Recognition of a PepSY domain-containing protein by an antibody Fv

A tyrosine stands out on one strand of the target, a PepSY domain-containing protein from Nitratireductor. Both chains of the starting antibody fragment meet this residue. Around it, the heavy chain (HC) faces backbone, hydrophobic side chains and several acids, while the light chain (LC) faces a basic patch.

Target sequence: MLRKAFSTSHLALLAMALPAIAQSTDPAWLDQVAQEIAAAEQCEVGYFIKVREYELGGRRVYEARVQCVDGRQFDASRAEPDPTFSFAACEVRVC

Starting design: VH: DVQLQESGPGLVKPSQSLSLTCSVTGYSITRPGYWNWIRQFPGNKLEWMGYITNVGLTVYNPSLKNRVSITRDTSKNQFFLKLNSVTAEDTARYYCTRLYIGFAYWGQGTLVTVSA VL: DIVMTQSQKFMSTSVGDRVSITCKASQNVDEGLAWYQQKPGQSPKLLIYSITERYTGVPDRFTGSGSGTDFTLTINNMKSEDLADYFCQQSDQTPLTFGAGTKLELK

Computed backbone of the complex, before any changes:
Amino acid sequence: MLRKAFSTSHLALLAMALPAIAQSTDPAWLDQVAQEIAAAEQCEVGYFIKVREYELGGRRVYEARVQCVDGRQFDASRAEPDPTFSFAACEVRVC
Amino acid sequence: DVQLQESGPGLVKPSQSLSLTCSVTGYSITRPGYWNWIRQFPGNKLEWMGYITNVGLTVYNPSLKNRVSITRDTSKNQFFLKLNSVTAEDTARYYCTRLYIGFAYWGQGTLVTVSA
Amino acid sequence: DIVMTQSQKFMSTSVGDRVSITCKASQNVDEGLAWYQQKPGQSPKLLIYSITERYTGVPDRFTGSGSGTDFTLTINNMKSEDLADYFCQQSDQTPLTFGAGTKLELK
Repeated sequence: MLRKAFSTSHLALLAMALPAIAQSTDPAWLDQVAQEIAAAEQCEVGYFIKVREYELGGRRVYEARVQCVDGRQFDASRAEPDPTFSFAACEVRVC
Repeated sequence: DVQLQESGPGLVKPSQSLSLTCSVTGYSITRPGYWNWIRQFPGNKLEWMGYITNVGLTVYNPSLKNRVSITRDTSKNQFFLKLNSVTAEDTARYYCTRLYIGFAYWGQGTLVTVSA
Repeated sequence: DIVMTQSQKFMSTSVGDRVSITCKASQNVDEGLAWYQQKPGQSPKLLIYSITERYTGVPDRFTGSGSGTDFTLTINNMKSEDLADYFCQQSDQTPLTFGAGTKLELK
């Protein structure tokens, strides 16, 4: 008679409700920047001052300058095949 | 797809307050991006009025700071403009916009006329 | 406040022309410079961000250039659909500010 029916399956289903997508024409790699800089630097992204994407030597390069809501700014960079961004703090107007 | 839509009264009497709502669909106003009010006067001049950040902090244009307030309701995914003590010089088309990589998403704008 | 100056309010042009619209900032705005197109009865549309980067769907005949305080939007091979008002805008410092606009007109 053990109905584990309450299995916590509901919790898993709720977690999977996360696929609500941000439908926009913004470059999708900016979401990756926002997630990674929050973890690495505790920066909540507000907006981007620079967003640049180009090829160098056959590899895709991504560059951004991030404005955090707390006032800090960072340069973010990634070149494929690297899977993640590197962040360098910058002083206002020095980057 | 991110969409913004302004709503509110189109006619306001002098000395009263102007109140506008921006309804946002397709993107949470708590995710990255600053939420702005920008107005356009007759003659096409654009003036940034202020923003509320994705975490609820506000910055106002100093020329308006005693008259303007911007608030939000995250449960409705809306943000609001209140402009006090209006005069005929506040007659403009009012836009809500998102700042992220520039102002890529604008509402269609709502005309507000201040007239007796 | 950073003043954005577009010295020409009107520019007469013809289809097929190369048109350059200038914008000068009163202070260095670094890379926080954008250009917008606005047609009658429409909201502004983002054309260029970060001085040189075309927003999604913007034709490659639009190019941005400049640095620091002096910026140019160039339209190569002008088309009739490009007749509009053009605004520069800086996001380096609050208050965020726009140029007064440049209207392209047919000769």

Every structure and effect on binding described here is computed, not measured. Binder residues carry HC or LC, and all others belong to the target. Numbering is sequential along each chain.

The first variant combines HC V55→F, HC R98→T and LC D92→E. The valine rests on V69, while the arginine and aspartate form salt bridges with D26 and R93, respectively. For binding, the set is predicted to be very harmful. HC F55 spreads over E44 and V69, and LC E92 switches to R65, but HC T98 finds no partner and HC N54 loses its hydrogen bond to E44. The broken polar links probably outweigh the added packing.

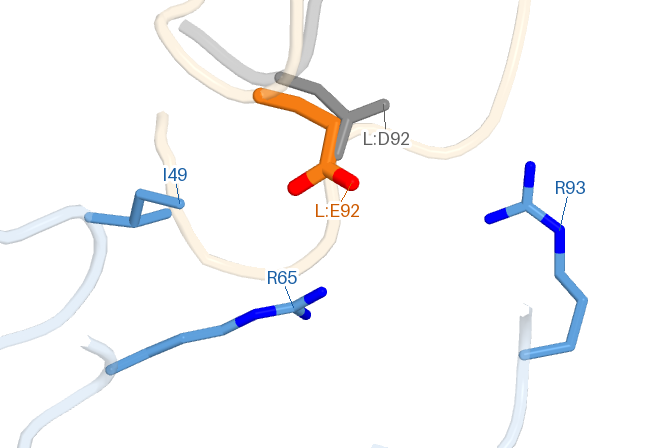
LC D92→E is shown with the old side chain in gray, the new one in orange, and target I49, R65 and R93 in blue. Each close-up shows one of several predicted models, with close polar atoms joined by dashes; a bond that most other predictions lack is treated as absent in the text.

HC V55→I, HC Y105→M and LC D30→T alter, in turn, a contact with V69, hydrogen bonds to T25 and a salt bridge with R65. As for these substitutions, the binder ends up with about the same predicted binding, and they are not kept. HC I55 still covers V69, while HC M105 only grazes Q23 and D26. LC T30 hydrogen-bonds to R65, and LC E31 takes over the salt bridge, which may compensate.

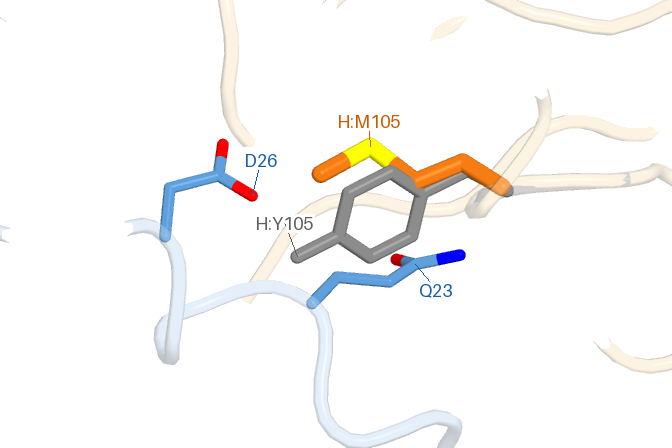
HC Y105→M is shown near Q23 and D26, with the old binder laid onto the new pose.

The next variant carries HC N54→V, HC Y105→S and LC S50→E. All the old residues form hydrogen bonds: the asparagine to E44 and the V45 backbone, the tyrosine to T25, and the serine to I49, V51 and R52. The computed outcome is a large loss of binding. The complex cannot be modelled reliably, so the cause is uncertain, though glutamate may fit poorly so near the target backbone.

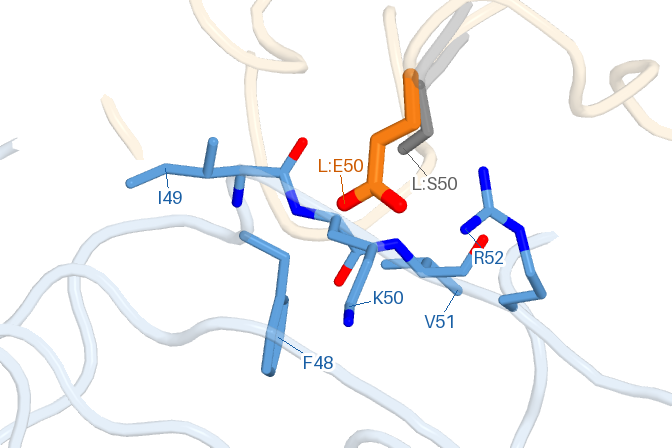
LC S50→E is laid onto the earlier pose beside the target stretch from F48 to R52.

HC Y34→F, HC L99→M and LC D92→E replace a ring lying on G46, Y47 and V69, a leucine against Y47, and the partner of R93. If these substitutions are made, binding is expected to be poorer. Both HC positions keep their contacts, but LC E92 has no lasting partner, and HC Y105 releases the T25 backbone. These polar losses may be responsible.

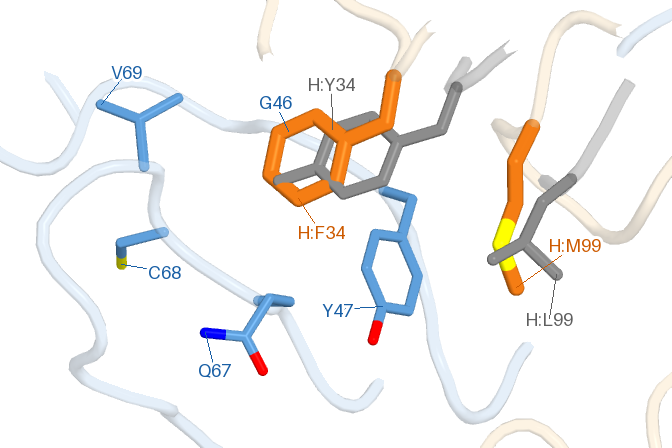
HC Y34→F and HC L99→M appear with G46, Y47 and V69.

HC R31→K, HC N54→W and HC Y100→F come next. The arginine pairs with D31, the asparagine bonds to E44 and V45, and the tyrosine lies against D26, L30 and F48. In terms of predicted binding, the variant is far inferior to the best design so far. HC K31 lets go, HC W54 merely brushes A34 and V45, and HC F100 keeps its packing without the backbone bond to F48. The bond from HC G33 to G46 also disappears, suggesting a disturbed fit along the strand.

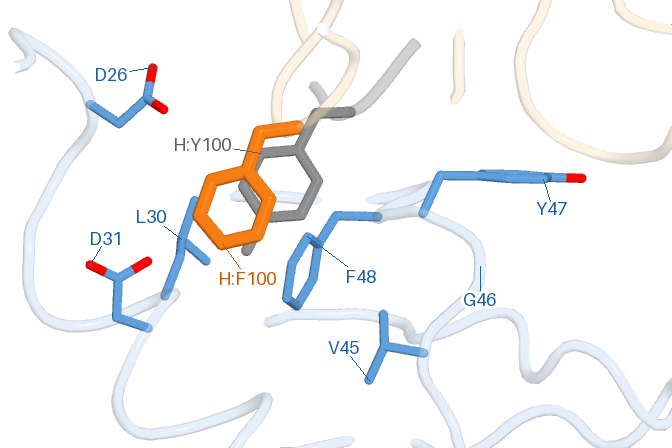
HC Y100→F appears with D26, L30 and F48.

HC P32→L, HC Y100→R and LC Q93→D change a proline on V45, the same tyrosine, and a glutamine that skims R93. Modelled binding afterwards is much worse than that of the best design so far. HC L32 reaches V45 and F48, and HC R100 forms salt bridges with D26 and D31 but leaves L30. LC D93 holds nothing, and LC E53 loses its salt bridge with R52. Which substitution does the damage is unclear.

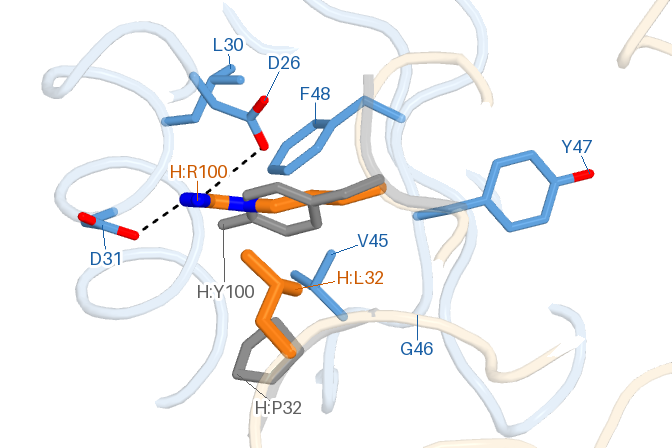
HC Y100→R and HC P32→L are shown near D26, D31, V45 and F48, with the old binder laid onto the new pose.

HC R31→K alone replaces the partner of D31 with another base. For binding, it is predicted to be inconsequential, and it is not adopted. The lysine makes no stable contact, so this salt bridge appears to contribute little, as is common for charge pairs open to water.

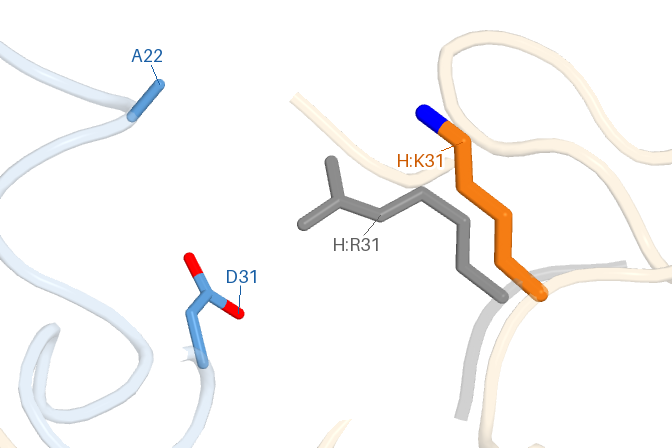
HC R31→K appears with A22 and D31.

HC N54→H, HC R98→F and HC Y105→F affect the bonds to E44 and V45, the salt bridge with D26, and the bonds to T25. As for this combination, the binder ends up binding far worse in the prediction. No dependable arrangement emerges. Phenylalanine can supply neither the charge nor the hydroxyl it replaces, which is one plausible cause.

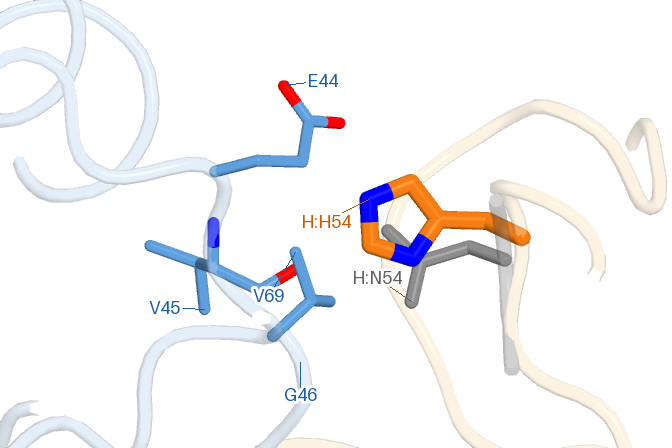
HC N54→H is laid onto the earlier pose beside E44, V45, G46 and V69.

HC Y100→V puts a short, branched side chain in place of the ring spanning D26, L30 and F48. The predicted outcome is a large loss of binding. Valine retains the packing and backbone bond with F48 but reaches neither D26 nor L30, and HC Y105 trades its bond to the T25 backbone for one to D26. Since the substitution stands alone, it suggests that this position needs reach beyond F48.

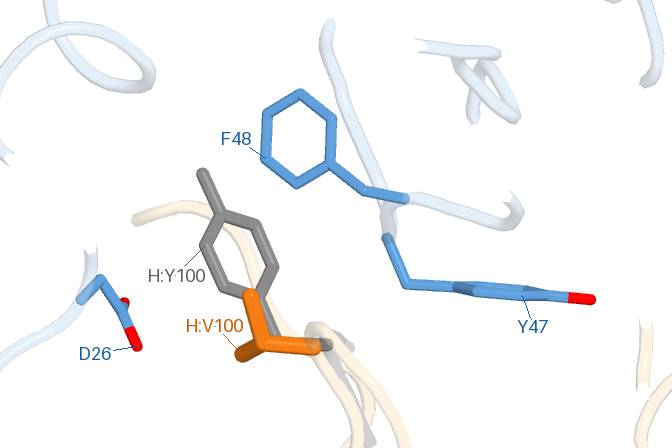
HC Y100→V is shown near D26, Y47 and F48, with the old binder laid onto the new pose.

HC R98→G, HC Y100→F and LC S91→D change the partner of D26, the ring beside it, and a serine whose backbone bonds to Y47. If they are made together, predicted binding is much poorer. The binder has no well-defined placement. Removing a positive charge near D26 and loosening the backbone with glycine could both contribute.

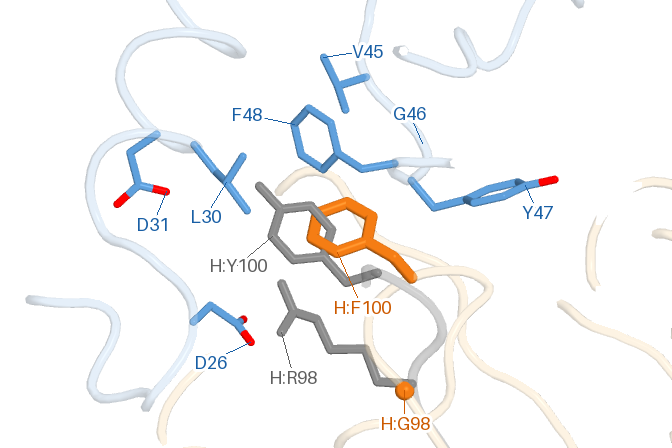
HC Y100→F and HC R98→G are laid onto the earlier pose beside D26, L30 and F48.

HC N54→S, LC S50→M and LC S91→L replace small polar residues bonded, respectively, to E44 and V45, to I49, V51 and R52, and to Y47. In terms of modelled binding, this makes the binder far inferior to the best design so far. LC M50 lies along K50, V51 and R52, while HC S54 and LC L91 make only glancing contact. None keeps its hydrogen bonds, and nonpolar contact seems a poor replacement.

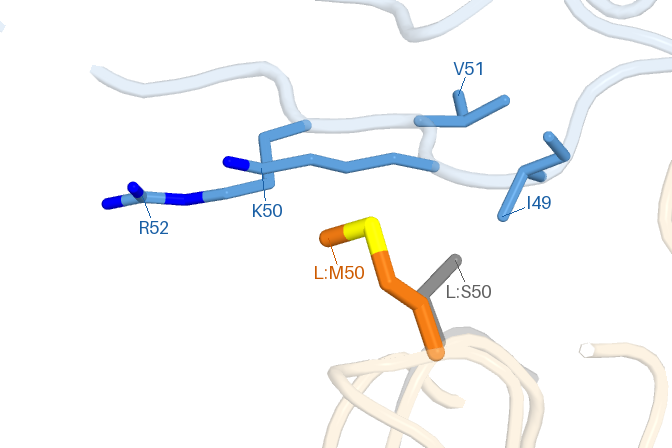
LC S50→M is shown near I49, K50, V51 and R52, with the old binder laid onto the new pose.

HC L99→R changes only the leucine that leans on Y47. Predicted binding after this substitution is better than that of the best design so far, until now the starting sequence, and it is carried forward. Arginine keeps the packing and adds a hydrogen bond to Y47, probably because it offers both an aliphatic stem and a polar tip. Neighbours adjust too: HC I101 moves from F48 to L30, HC Y34 leaves V69, and LC Y49 gains a bond to the V51 backbone.

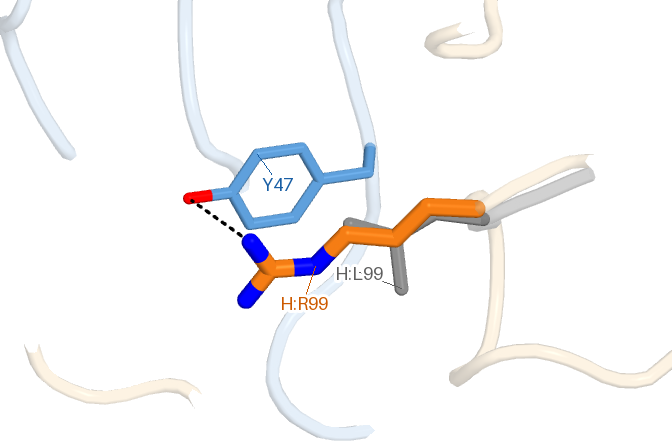
HC L99→R appears with Y47.

On this background, HC Y100→R replaces the ring on D26, L30 and F48. For binding, it is computed to make little difference, and the tyrosine stays. Arginine preserves the packing and backbone bond with F48 and forms salt bridges with D26 and D31. Unlike valine, it is long enough to engage D26, and charge pairing may offset the lost contact with L30.

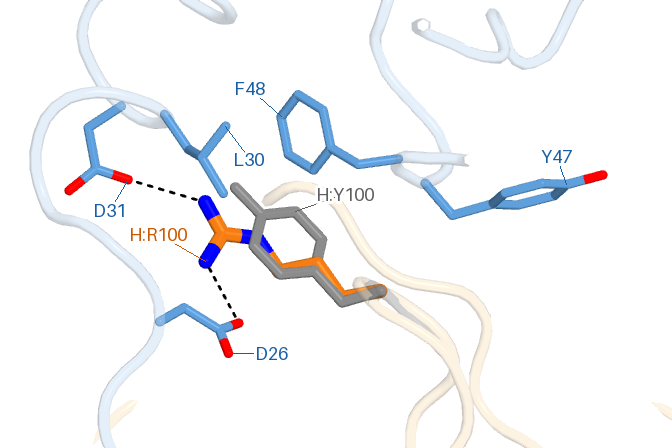
HC Y100→R is shown near D26, L30, D31 and F48, with the old binder laid onto the new pose.

HC Y34→F removes the hydroxyl from the ring resting on G46 and Y47. As for this substitution, the binder is predicted to bind about as well as before, and it is not retained. Phenylalanine makes the same contacts, so the ring apparently does the work.

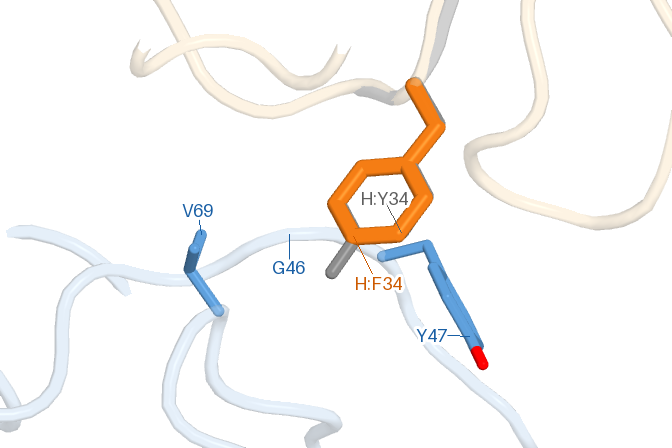
HC Y34→F is shown near G46, Y47 and V69, with the old binder laid onto the new pose.

HC G33→A, HC L57→I and HC A104→D change a glycine paired backbone to backbone with G46, a leucine at the fringe of V69, and an alanine with no regular partner. The predicted outcome is a gain in binding, and all three are carried forward. HC A33 keeps the backbone bond, HC I57 remains marginal, and HC D104 sits near the like-charged D26, which loses its contacts with HC Y105 and LC Y55. These contacts do not explain the gain. Alanine might stiffen its loop, but no single substitution can be credited.

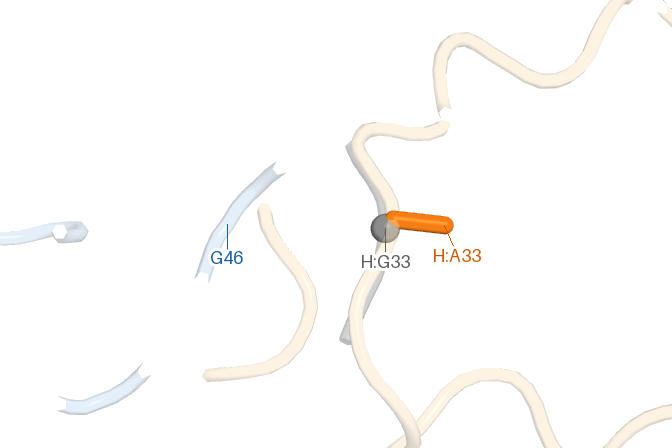
HC G33→A appears with G46.

HC R98→F, HC Y100→R and LC E31→R replace the partner of D26, the ring over L30 and F48, and a glutamate now paired with K50 and R65. If these substitutions are made, binding is expected to be far poorer. No trustworthy complex is obtained. Repulsion from the basic patch and loss of the original D26 salt bridge are both plausible causes.

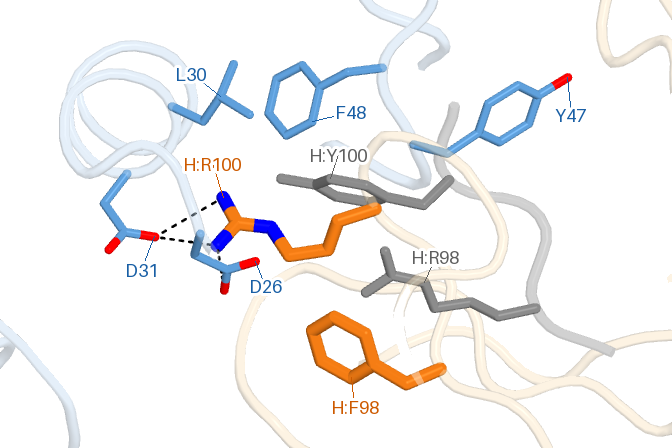
HC Y100→R and HC R98→F appear with D26, L30, D31 and F48.

The best design overall carries HC G33→A, HC L57→I, HC L99→R and HC A104→D. Its interface is modelled with confidence, and it is predicted to bind far better than the starting design.

Final design: VH: DVQLQESGPGLVKPSQSLSLTCSVTGYSITRPAYWNWIRQFPGNKLEWMGYITNVGITVYNPSLKNRVSITRDTSKNQFFLKLNSVTAEDTARYYCTRRYIGFDYWGQGTLVTVSA VL: DIVMTQSQKFMSTSVGDRVSITCKASQNVDEGLAWYQQKPGQSPKLLIYSITERYTGVPDRFTGSGSGTDFTLTINNMKSEDLADYFCQQSDQTPLTFGAGTKLELK

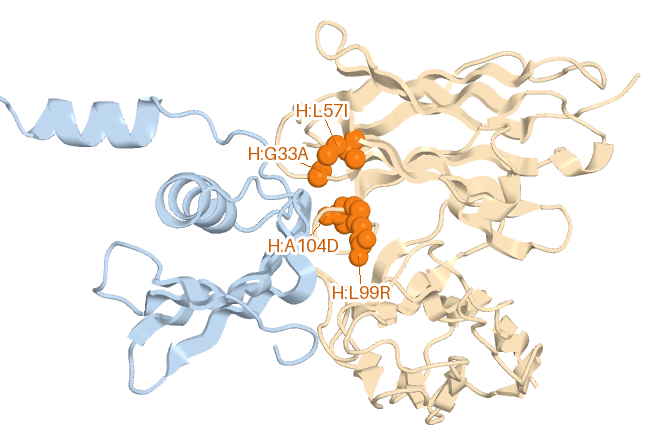
The final complex is shown with the target in pale blue, the binder in pale orange, and the substituted side chains as orange spheres.

The predictions favor a binder that pairs with the backbone of G46 and F48 through HC positions 33 and 100 and surrounds Y47 between them. They prefer arginine to leucine at HC 99 and accept either tyrosine or phenylalanine at HC 34. At HC 100 they favor a side chain long enough to touch both F48 and D26: tyrosine or, alongside HC R99, arginine, but not valine. HC A33, HC I57 and HC D104 are supported only as a group, while the salt bridge from HC R31 seems dispensable.

On the less direct evidence of combined substitutions, the predictions also favor keeping HC R98 opposite D26, HC N54 against E44 and V45, serines at LC 50 and 91, and LC E31 and LC D92 toward the basic patch. They discourage trading these polar residues for hydrophobic bulk or pointing a positive charge at K50 and R65.